The target was the delta subunit of the bovine mitochondrial ATP synthase F(1) complex: AEAAAAQAPAAGPGQMSFTFASPTQVFFNSANVRQVDVPTQTGAFGILAAHVPTLQVLRPGLVVVHAEDGTTSKYFVSSGSVTVNADSSVQLLAEEAVTLDMLDLGAAKANLEKAQSELLGAADEATRAEIQIRIEANEALVKALE

The starting binder was an antibody Fv: VH: QVQLQESGPGLVKPSETLSLTCTVSGFIDPYVEFHWVRQAPGKGLEWLGVILGTGYAKYNTPFTSRLTISVDTSKNQFSLKLSSVTAADTAVYYCARLDVSGRLHWGQGTLVTVSS VL: EIVLTQSPDFQSVTPKEKVTITCRASQSVGSKLHWYQQKPDQSPKLLIKHASELVSGIPSRFSGSGSGTDFTLTINSLEAEDAATYYCQQFYLGKLTFGQGTKLEIK

Co-folded model of the target and the binder:
């Protein structure tokens, strides 16, 4: 979906053009933002304007979008990628993403407990790997909502 | 191979808390299961509970009110605390690691006697 | 809660005889059952994993069979060193239980 019906103004100096979407929803479409923090394997990774080009794989965790006016928007993502281009455009494509307002700490804790309980006694390596992914995701969610 | 060593006092007074530590040779992976099992003199094996390296623990039903299992991954240790002990809690206490095949790898065990 | 019941509790056996120990689970555990041998003052030693798989280094006179709720440990030709207590252990759903044990002695 390269061609949009309308485009945001070009980013000014010290700004980045940020797109953030999942298969079901577009959260930002070429929006001018000050900073985006993304969850990567090495930890939270801050992206500012003029960041060097990179491609990073996301792990479960928070995406924090820092608007020019100082407000922040927080989203939980399960997986995905972020691409930082030489022109200071940034695309974050998440497999699943939700605003924190739509999440329930109690449900997250229940899902974590369920996954940890399912891991106990699982003897199949593939099954254990699937459950470990679910544990990582729900631990990140609980941490984000506390 | 991964080795396990129990440590703690061999004598505990009634009504006090029994406290044991299991030291693991090697890294505690957050998804590895560690178990406590005990054996009273002349009796069979009794499972007490399990903890994941994440800290998630599950206890055998008779012990849920008295037992706490915890893990300290920075020290490669997991611990057992059993409160309000009586003579019935006198036993050899084993720590054990469960591998992916469901096999327990046992420590040597430590005898704890509950006596005045 | 899964209860494992072994039979017999105790058996005195002549060397070279065949010994059979049974373990019955109160509900199906599939093949998630192990057999251990424990000698005095020692930690339990795994003999048979997943109901029927002989562990490397264990003498071939040991064998296991069964699935679901009914399991059997067999020692085909008892040796003096086999005097010990034997336990079955299930590992279904992360809660472990052990049978009450079967003590074998040599006549």
């Amino acid at each position: 979906a390269e061609a949009a019906a309308a485009q945001a103004p070009a980013a000014g100096p010290g700004q980045m053009s940020f797109t953030f979407a999942s298969p079901t929803q577009v959260f930002f479409n070429s929006a001018n933002v000050r900073q985006v923090d993304v969850p990567t394997q090495t930890g939270a990774f801050g992206i500012l304007a003029a960041h060097v080009p990179t491609l990073q794989v996301l792990r479960p965790g928070l995406v924090v979008v820092h608007a020019e006016d100082g407000t922040t928007s927080k989203y939980f993502v399960s997986s995905g990628s972020v691409t930082v281009n030489a022109d200071s455009s940034v695309q974050l494509l998440a497999e699943e993403a939700v605003t924190l307002d739509m999440l329930d700490l109690g449900a997250a804790k229940a899902n974590l407990e369920k996954a940890q309980s399912e891991l106990l006694g699982a003897a199949d390596e593939a099954t254990r790997a699937e459950i470990q992914i679910r544990i990582e995701a729900n631990e990140a969610l609980v941490k984000a909502l506390e | 191979q991964v080795q396990l060593q129990e440590s703690g006092p061999g004598l505990v007074k009634p009504s006090e808390t029994l406290s044991l530590t299991c030291t693991v040779s090697g890294f505690i992976d957050p998804y590895v299961e560690f178990h406590w099992v005990r054996q009273a003199p002349g009796k069979g094996l009794e499972w007490l509970g399990v903890i994941l390296g994440t800290g998630y623990a599950k206890y055998n039903t008779p012990f849920t009110s008295r037992l706490t299992i915890s893990v300290d991954t920075s020290k490669n240790q997991f611990s057992l605390k059993l409160s309000s002990v009586t003579a019935a809690d006198t036993a050899v206490y084993y720590c054990a690691r469960l591998d992916v095949s469901g096999r327990l790898h046992w420590g040597q065990g430590t005898l704890v006697t509950v006596s005045s | 809660e899964i209860v494992l019941t072994q039979s017999p509790d105790f058996q005195s056996v002549t060397p070279k005889e065949k010994v059979t120990i049974t373990c019955r689970a109160s509900q199906s555990v599939g093949s998630k059952l192990h057999w251990y041998q424990q000698k005095p003052d020692q930690s339990p030693k795994l003999l048979i994993k997943h109901a029927s798989e002989l562990v490397s280094g264990i003498p071939s006179r040991f064998s296991g069979s069964g699935s679901g709720t009914d399991f059997t440990l067999t020692i085909n030709s008892l040796e003096a060193e086999d005097a010990a207590t034997y336990y079955c252990q299930q590992f279904y759903l992360g809660k472990l239980t052990f049978g009450q044990g079967t003590k074998l002695e040599i006549k």

The site comprised two target helices and the loop between them, L120 to D124. Heavy-chain E33, V50, L52, Y56 and K58 surrounded target L120, while heavy-chain Y31 lay against target L119, Q132 and I135. Residues were numbered sequentially along each chain, not by an antibody scheme. All structures and binding outcomes here were computed, and none was measured.

## Candidate 1

In the model, heavy-chain Y56N and V100M rendered the binder less sticky toward the target. Y56 had covered target E113, Q116, S117 and L120, whereas V100 had only grazed A123 and R128. The variant could not be placed reliably, so loss of the broad aromatic surface was only a plausible cause.

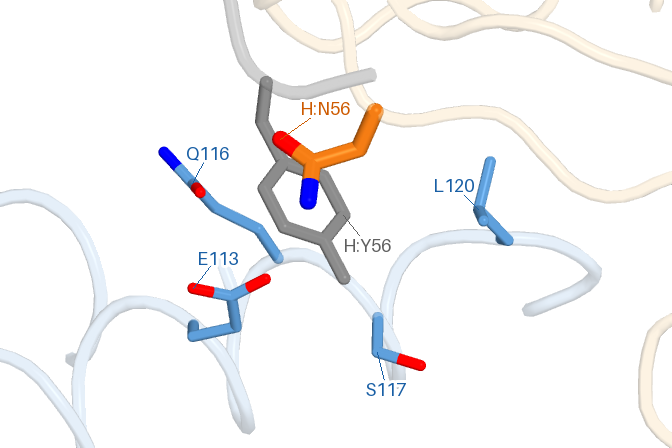
Heavy-chain Y56N, old side chain gray and new orange, with target E113, Q116, S117 and L120 in blue. In every panel, a dashed line is a polar contact in that particular model; a bond that most other predictions lack is treated as absent in the text.

## Candidate 2

Heavy-chain L52Q with light-chain F91N and G94N seemed to diminish predicted affinity. L52 had rested against target Q116, L119 and L120, and both light-chain residues had skimmed the loop. Three polar amides may have suited this largely nonpolar patch poorly, but the new pose was too uncertain to tell.

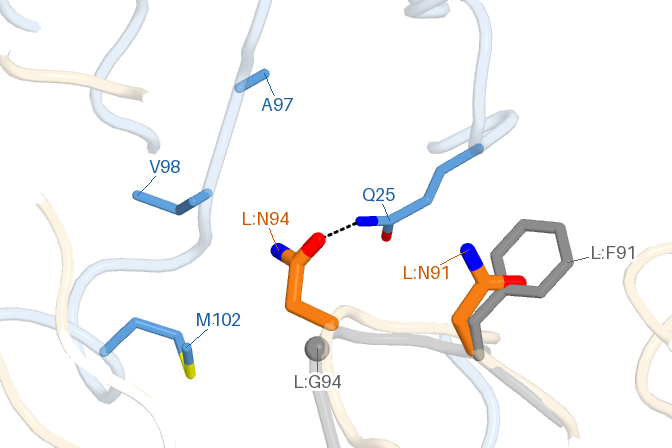
Light-chain G94N and F91N, with the old binder overlaid on the new pose, near target Q25, A97, V98 and M102.

## Candidate 3

This mutant carried heavy-chain Y56L and light-chain F91Y and G94M; modelled target binding diminished. Leucine offered less surface than the tyrosine that had spanned target E113 to L120, and methionine added bulk near the loop. No dependable pose emerged to separate these effects.

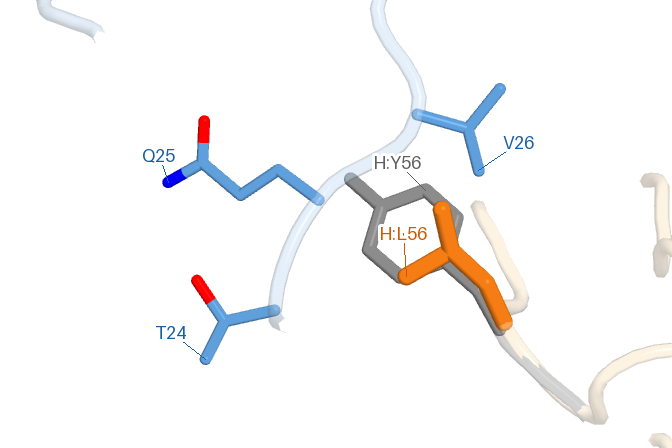
Heavy-chain Y56L, with the old binder overlaid on the new pose, near target T24, Q25 and V26.

## Candidate 4

With heavy-chain E33I and K58H, affinity was estimated to be lower than that of the running best, still the starting design. Both original residues had flanked target L120, with E33 hydrogen-bonding to the G121 backbone and K58 to S117. Isoleucine's side chain could not form the first bond and histidine might not have reached the second, though the new geometry was unresolved.

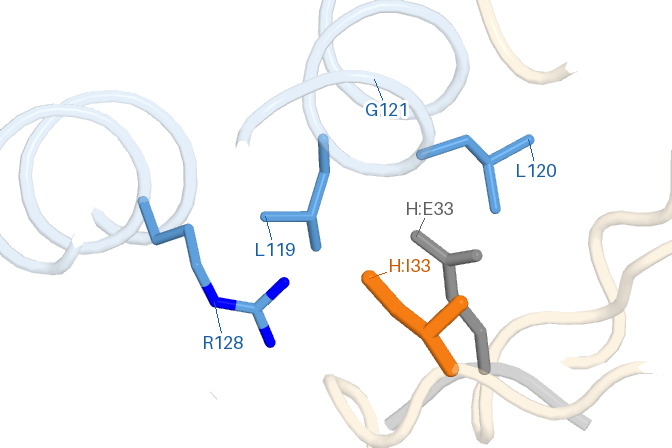
Heavy-chain E33I with target L119, L120, G121 and R128.

## Candidate 5

Heavy-chain L98F and light-chain L93K improved computed target engagement and became part of the running best. L98 had made no lasting contact, but the larger phenylalanine reached target G121, and heavy-chain V100 settled against target R128. Light-chain position 93 only brushed target L120 either way. The contacts pointed toward F98, although neither substitution was tested alone.

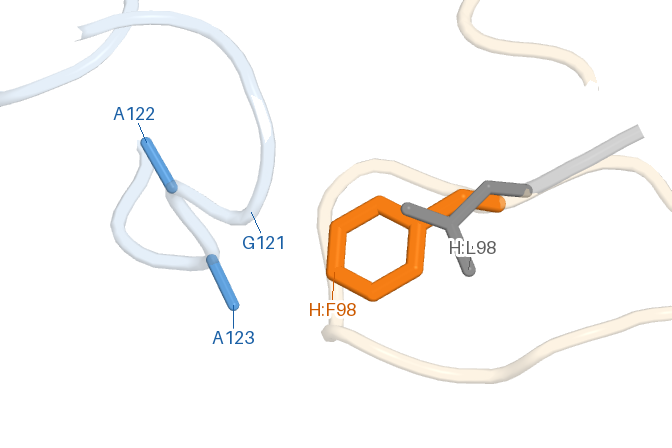
Heavy-chain L98F with target G121, A122 and A123.

## Candidate 6

Heavy-chain E33V and F98H with light-chain F91S were predicted to make the binder bind far worse. All three original residues had met target G121, the glutamate through a backbone hydrogen bond and the two rings through packing. Changing them together probably loosened the hold on the loop, but the model found no trustworthy arrangement.

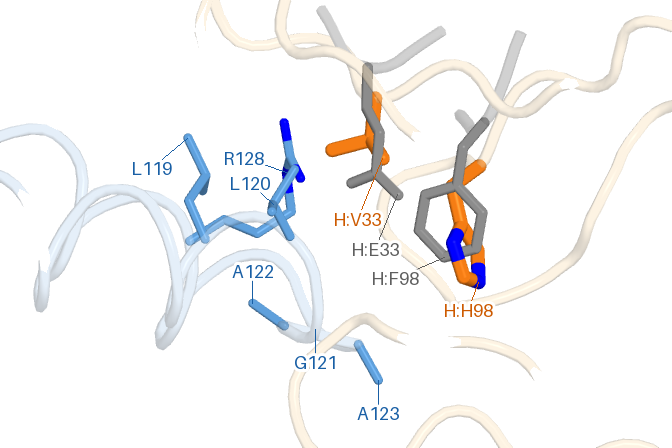
Heavy-chain E33V and F98H with target L119 through A123 and R128.

## Candidate 7

Heavy-chain T54R and light-chain F91Y rendered the modelled binder stickier, and both were carried forward. Arginine kept threonine's hydrogen bond to target Q116 and extended to the second helix, lying against I135 and forming a salt bridge with E139. Heavy-chain Y56 gained a hydrogen bond to target E113, while heavy-chain L52 lost its packing against Q116. Light-chain Y91 touched target G121 more lightly than phenylalanine had, so arginine's reach and charge were the likelier source of the gain.

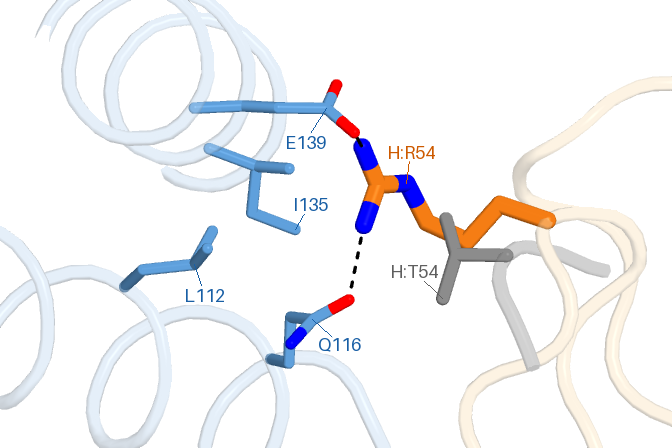
Heavy-chain T54R with target L112, Q116, I135 and E139.

## Candidate 8

Heavy-chain S101I and light-chain K93H appeared to reduce computed affinity. Before and after, these positions made only glancing contact with target A123 and L120, respectively, which did not explain the decline. Elsewhere, heavy-chain Y56 came away from target S117 and light-chain G94 lost a backbone hydrogen bond to L120, although light-chain Y91 gained packing against G121.

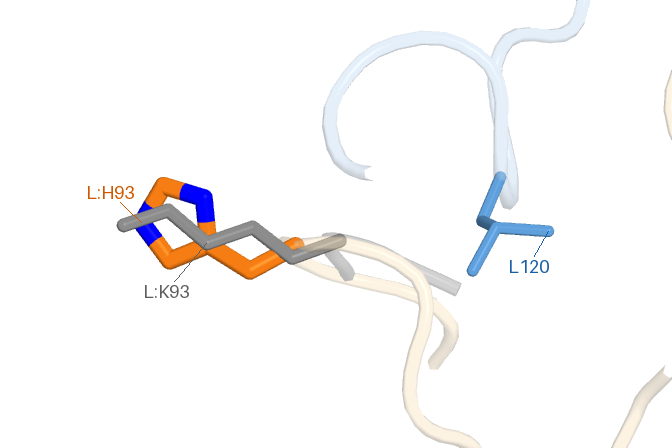
Light-chain K93H with target L120.

## Candidate 9

The substitutions were heavy-chain F98A and V100P; predicted binding was about the same, and the running best stood. Alanine gave up the ring's contacts with target G121 and A123, but proline met both A123 and R128, and light-chain Y91 closed onto target L120 and G121. This redistributed packing may have offset the missing ring and the loss of hydrogen bonds to target E113 and L120.

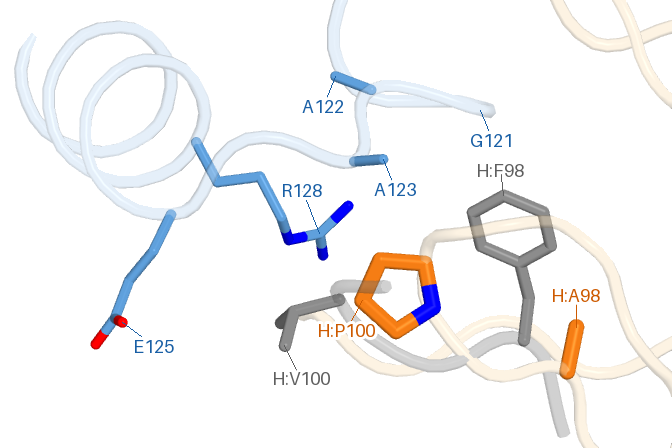
Heavy-chain V100P and F98A with target G121, A122, A123, E125 and R128.

## Candidate 10

The heavy-chain K58M and S101L variant's estimated affinity fell below that of the running best. Methionine stayed against target L120 but could not replace the salt bridge that K58 had by then formed with E113. L101, like serine, scarcely reached target A123. The missing charge was a likely cause, alongside lost packing of heavy-chain Y56 and V100 against target S117 and R128.

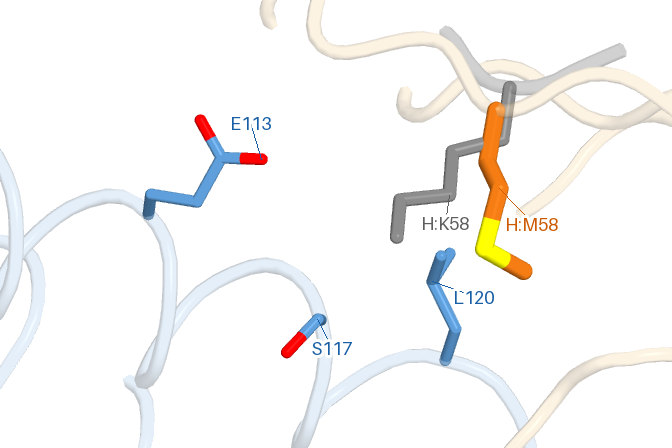
Heavy-chain K58M with target E113, S117 and L120.

## Candidate 11

Heavy-chain Y56L, F98I and V100I reduced modelled engagement relative to the running best. L56 retained target Q116 and L120 but lost S117 and E113, including the hydrogen bond. I98 made no stable contact, and position 100 shifted from target R128 to E125. Extra packing by heavy-chain K58 and light-chain Y91 apparently did not compensate, consistent with a need for tyrosine's breadth and hydroxyl at position 56.

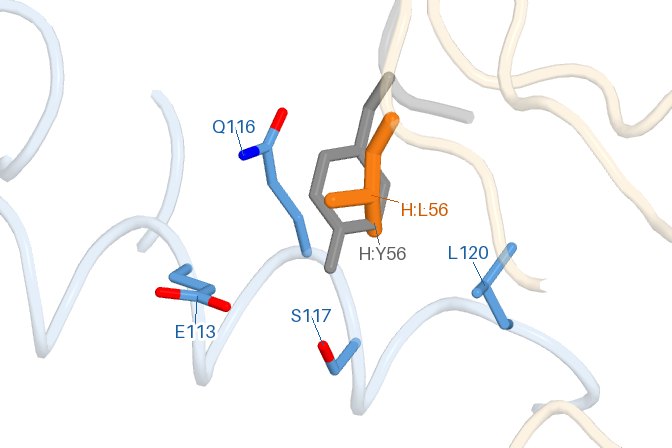
Heavy-chain Y56L with target E113, Q116, S117 and L120.

## Candidate 12

Heavy-chain K58L and V100E made the binder bind worse in the prediction. Leucine, like methionine earlier, preserved contact with target L120 while forfeiting the E113 salt bridge. At position 100, packing against target R128 gave way to a carboxylate close to target E125. Both substitutions probably worsened the charge match with this acidic site.

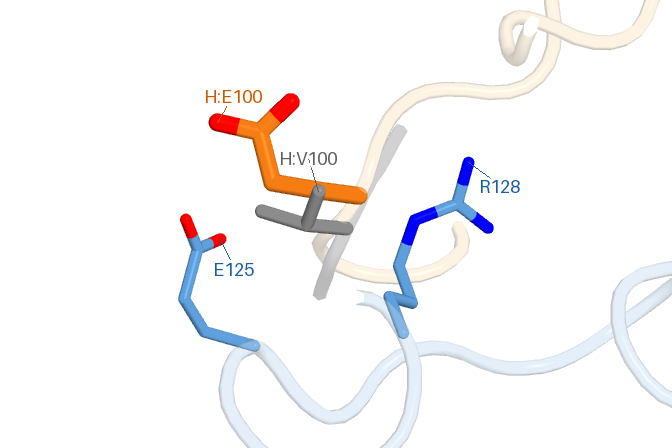
Heavy-chain V100E with target E125 and R128.

## Candidate 13

In the model, heavy-chain P30R and V32T with light-chain L96M rendered the binder slightly stickier, and all three were kept. Proline had not engaged the target, whereas R30 gave target E139 a second salt bridge. The other two positions had no persistent contact before or after. Light-chain Y91 gained packing against target L120 and G121, while light-chain G94 lost its backbone bond to L120. The added charge pair plausibly contributed, but it was not isolated.

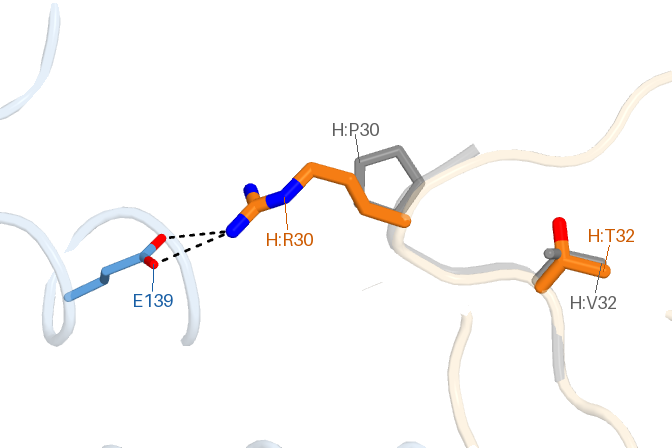
Heavy-chain P30R and V32T with target E139.

## Candidate 14

Heavy-chain Y31V with light-chain H50Y and G94F seemed to leave predicted affinity intact, and the running best was unchanged. Valine held target L119 and Q132 but lost I135 and the hydrogen bonds to R128 and E136. Light-chain position 50 still only grazed target A123. New packing of F94 against target L120, and a restored salt bridge from heavy-chain K58 to target E113, may have balanced the losses.

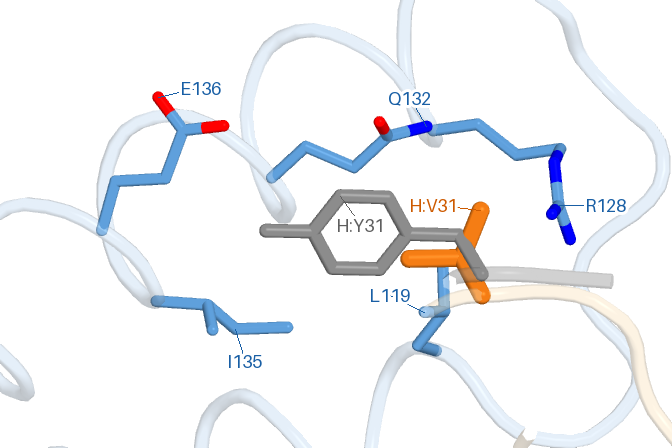
Heavy-chain Y31V with target L119, R128, Q132, I135 and E136.

## Candidate 15

This mutant combined heavy-chain R54S and light-chain Y91F; computed binding diminished. The short serine lost all of arginine's contacts with target Q116, I135 and E139, and heavy-chain Y31 lost its hydrogen bond to E136. Phenylalanine covered target L120 and G121 as tyrosine had, which again suggested that position 54 mattered more.

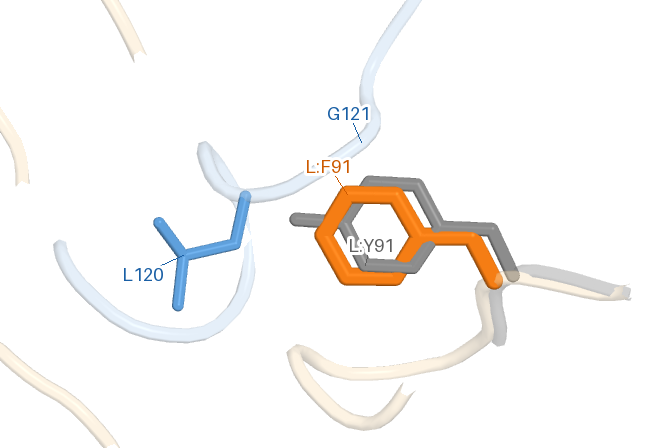
Light-chain Y91F with target L120 and G121.

## Candidate 16

The heavy-chain I28S and Y56G variant's affinity was estimated to be lower than that of the running best. Position 28 had no lasting target contact in either form. G56 offered only a backbone hydrogen bond to target Q116, where tyrosine had covered E113, Q116, S117 and L120. New contacts elsewhere, including a salt bridge from heavy-chain E33 to target R128, apparently could not replace the ring.

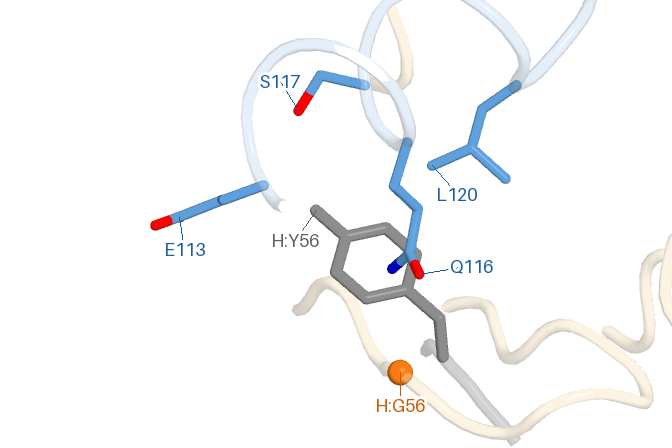
Heavy-chain Y56G with target E113, Q116, S117 and L120.

## The final design

Candidate 13 was the overall best: VH: QVQLQESGPGLVKPSETLSLTCTVSGFIDRYTEFHWVRQAPGKGLEWLGVILGRGYAKYNTPFTSRLTISVDTSKNQFSLKLSSVTAADTAVYYCARFDVSGRLHWGQGTLVTVSS VL: EIVLTQSPDFQSVTPKEKVTITCRASQSVGSKLHWYQQKPDQSPKLLIKHASELVSGIPSRFSGSGSGTDFTLTINSLEAEDAATYYCQQYYKGKMTFGQGTKLEIK

It carried heavy-chain P30R, V32T, T54R and L98F, and light-chain F91Y, L93K and L96M. It was predicted to bind far better than the starting design, with moderate confidence in the modelled interface.

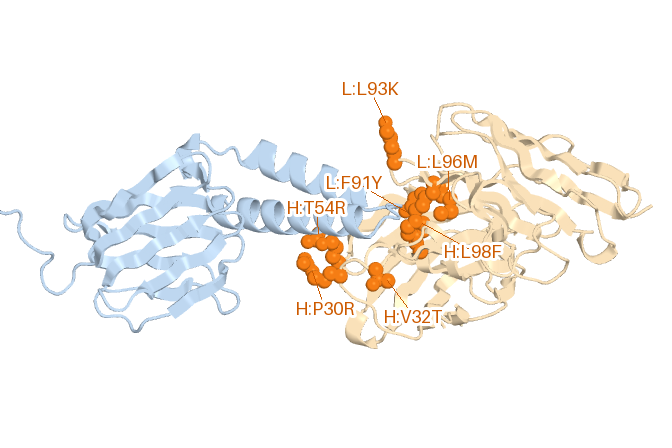
The final complex, target pale blue and binder pale orange, with side chains that differ from the start as orange spheres.

## What the predictions favored

The predictions favored enclosing target L120 with heavy-chain E33, V50, L52, Y56 and K58, combining nonpolar packing with hydrogen bonds. Tyrosine was preferred at 56 to span the first helix, lysine at 58 to reach target E113 or S117, and glutamate at 33 to bond to the G121 backbone. Toward the second helix, long positive side chains facing target E139 were favored, at heavy-chain 54 and, less clearly, 30.

Near target G121, the best designs had an aromatic ring at light-chain 91 and nonpolar side chains at heavy-chain 98 and 100. The rings of heavy-chain F98 and Y31 appeared replaceable when other packing compensated.

The predictions argued against shrinking heavy-chain Y56 or R54, neutralizing heavy-chain K58 or E33, crowding the loop with polar amides, or placing an acid beside target E125. Variants with larger hydrophobic residues at heavy-chain 101 gained no contact there. Because every candidate combined substitutions, these preferences remained inferences.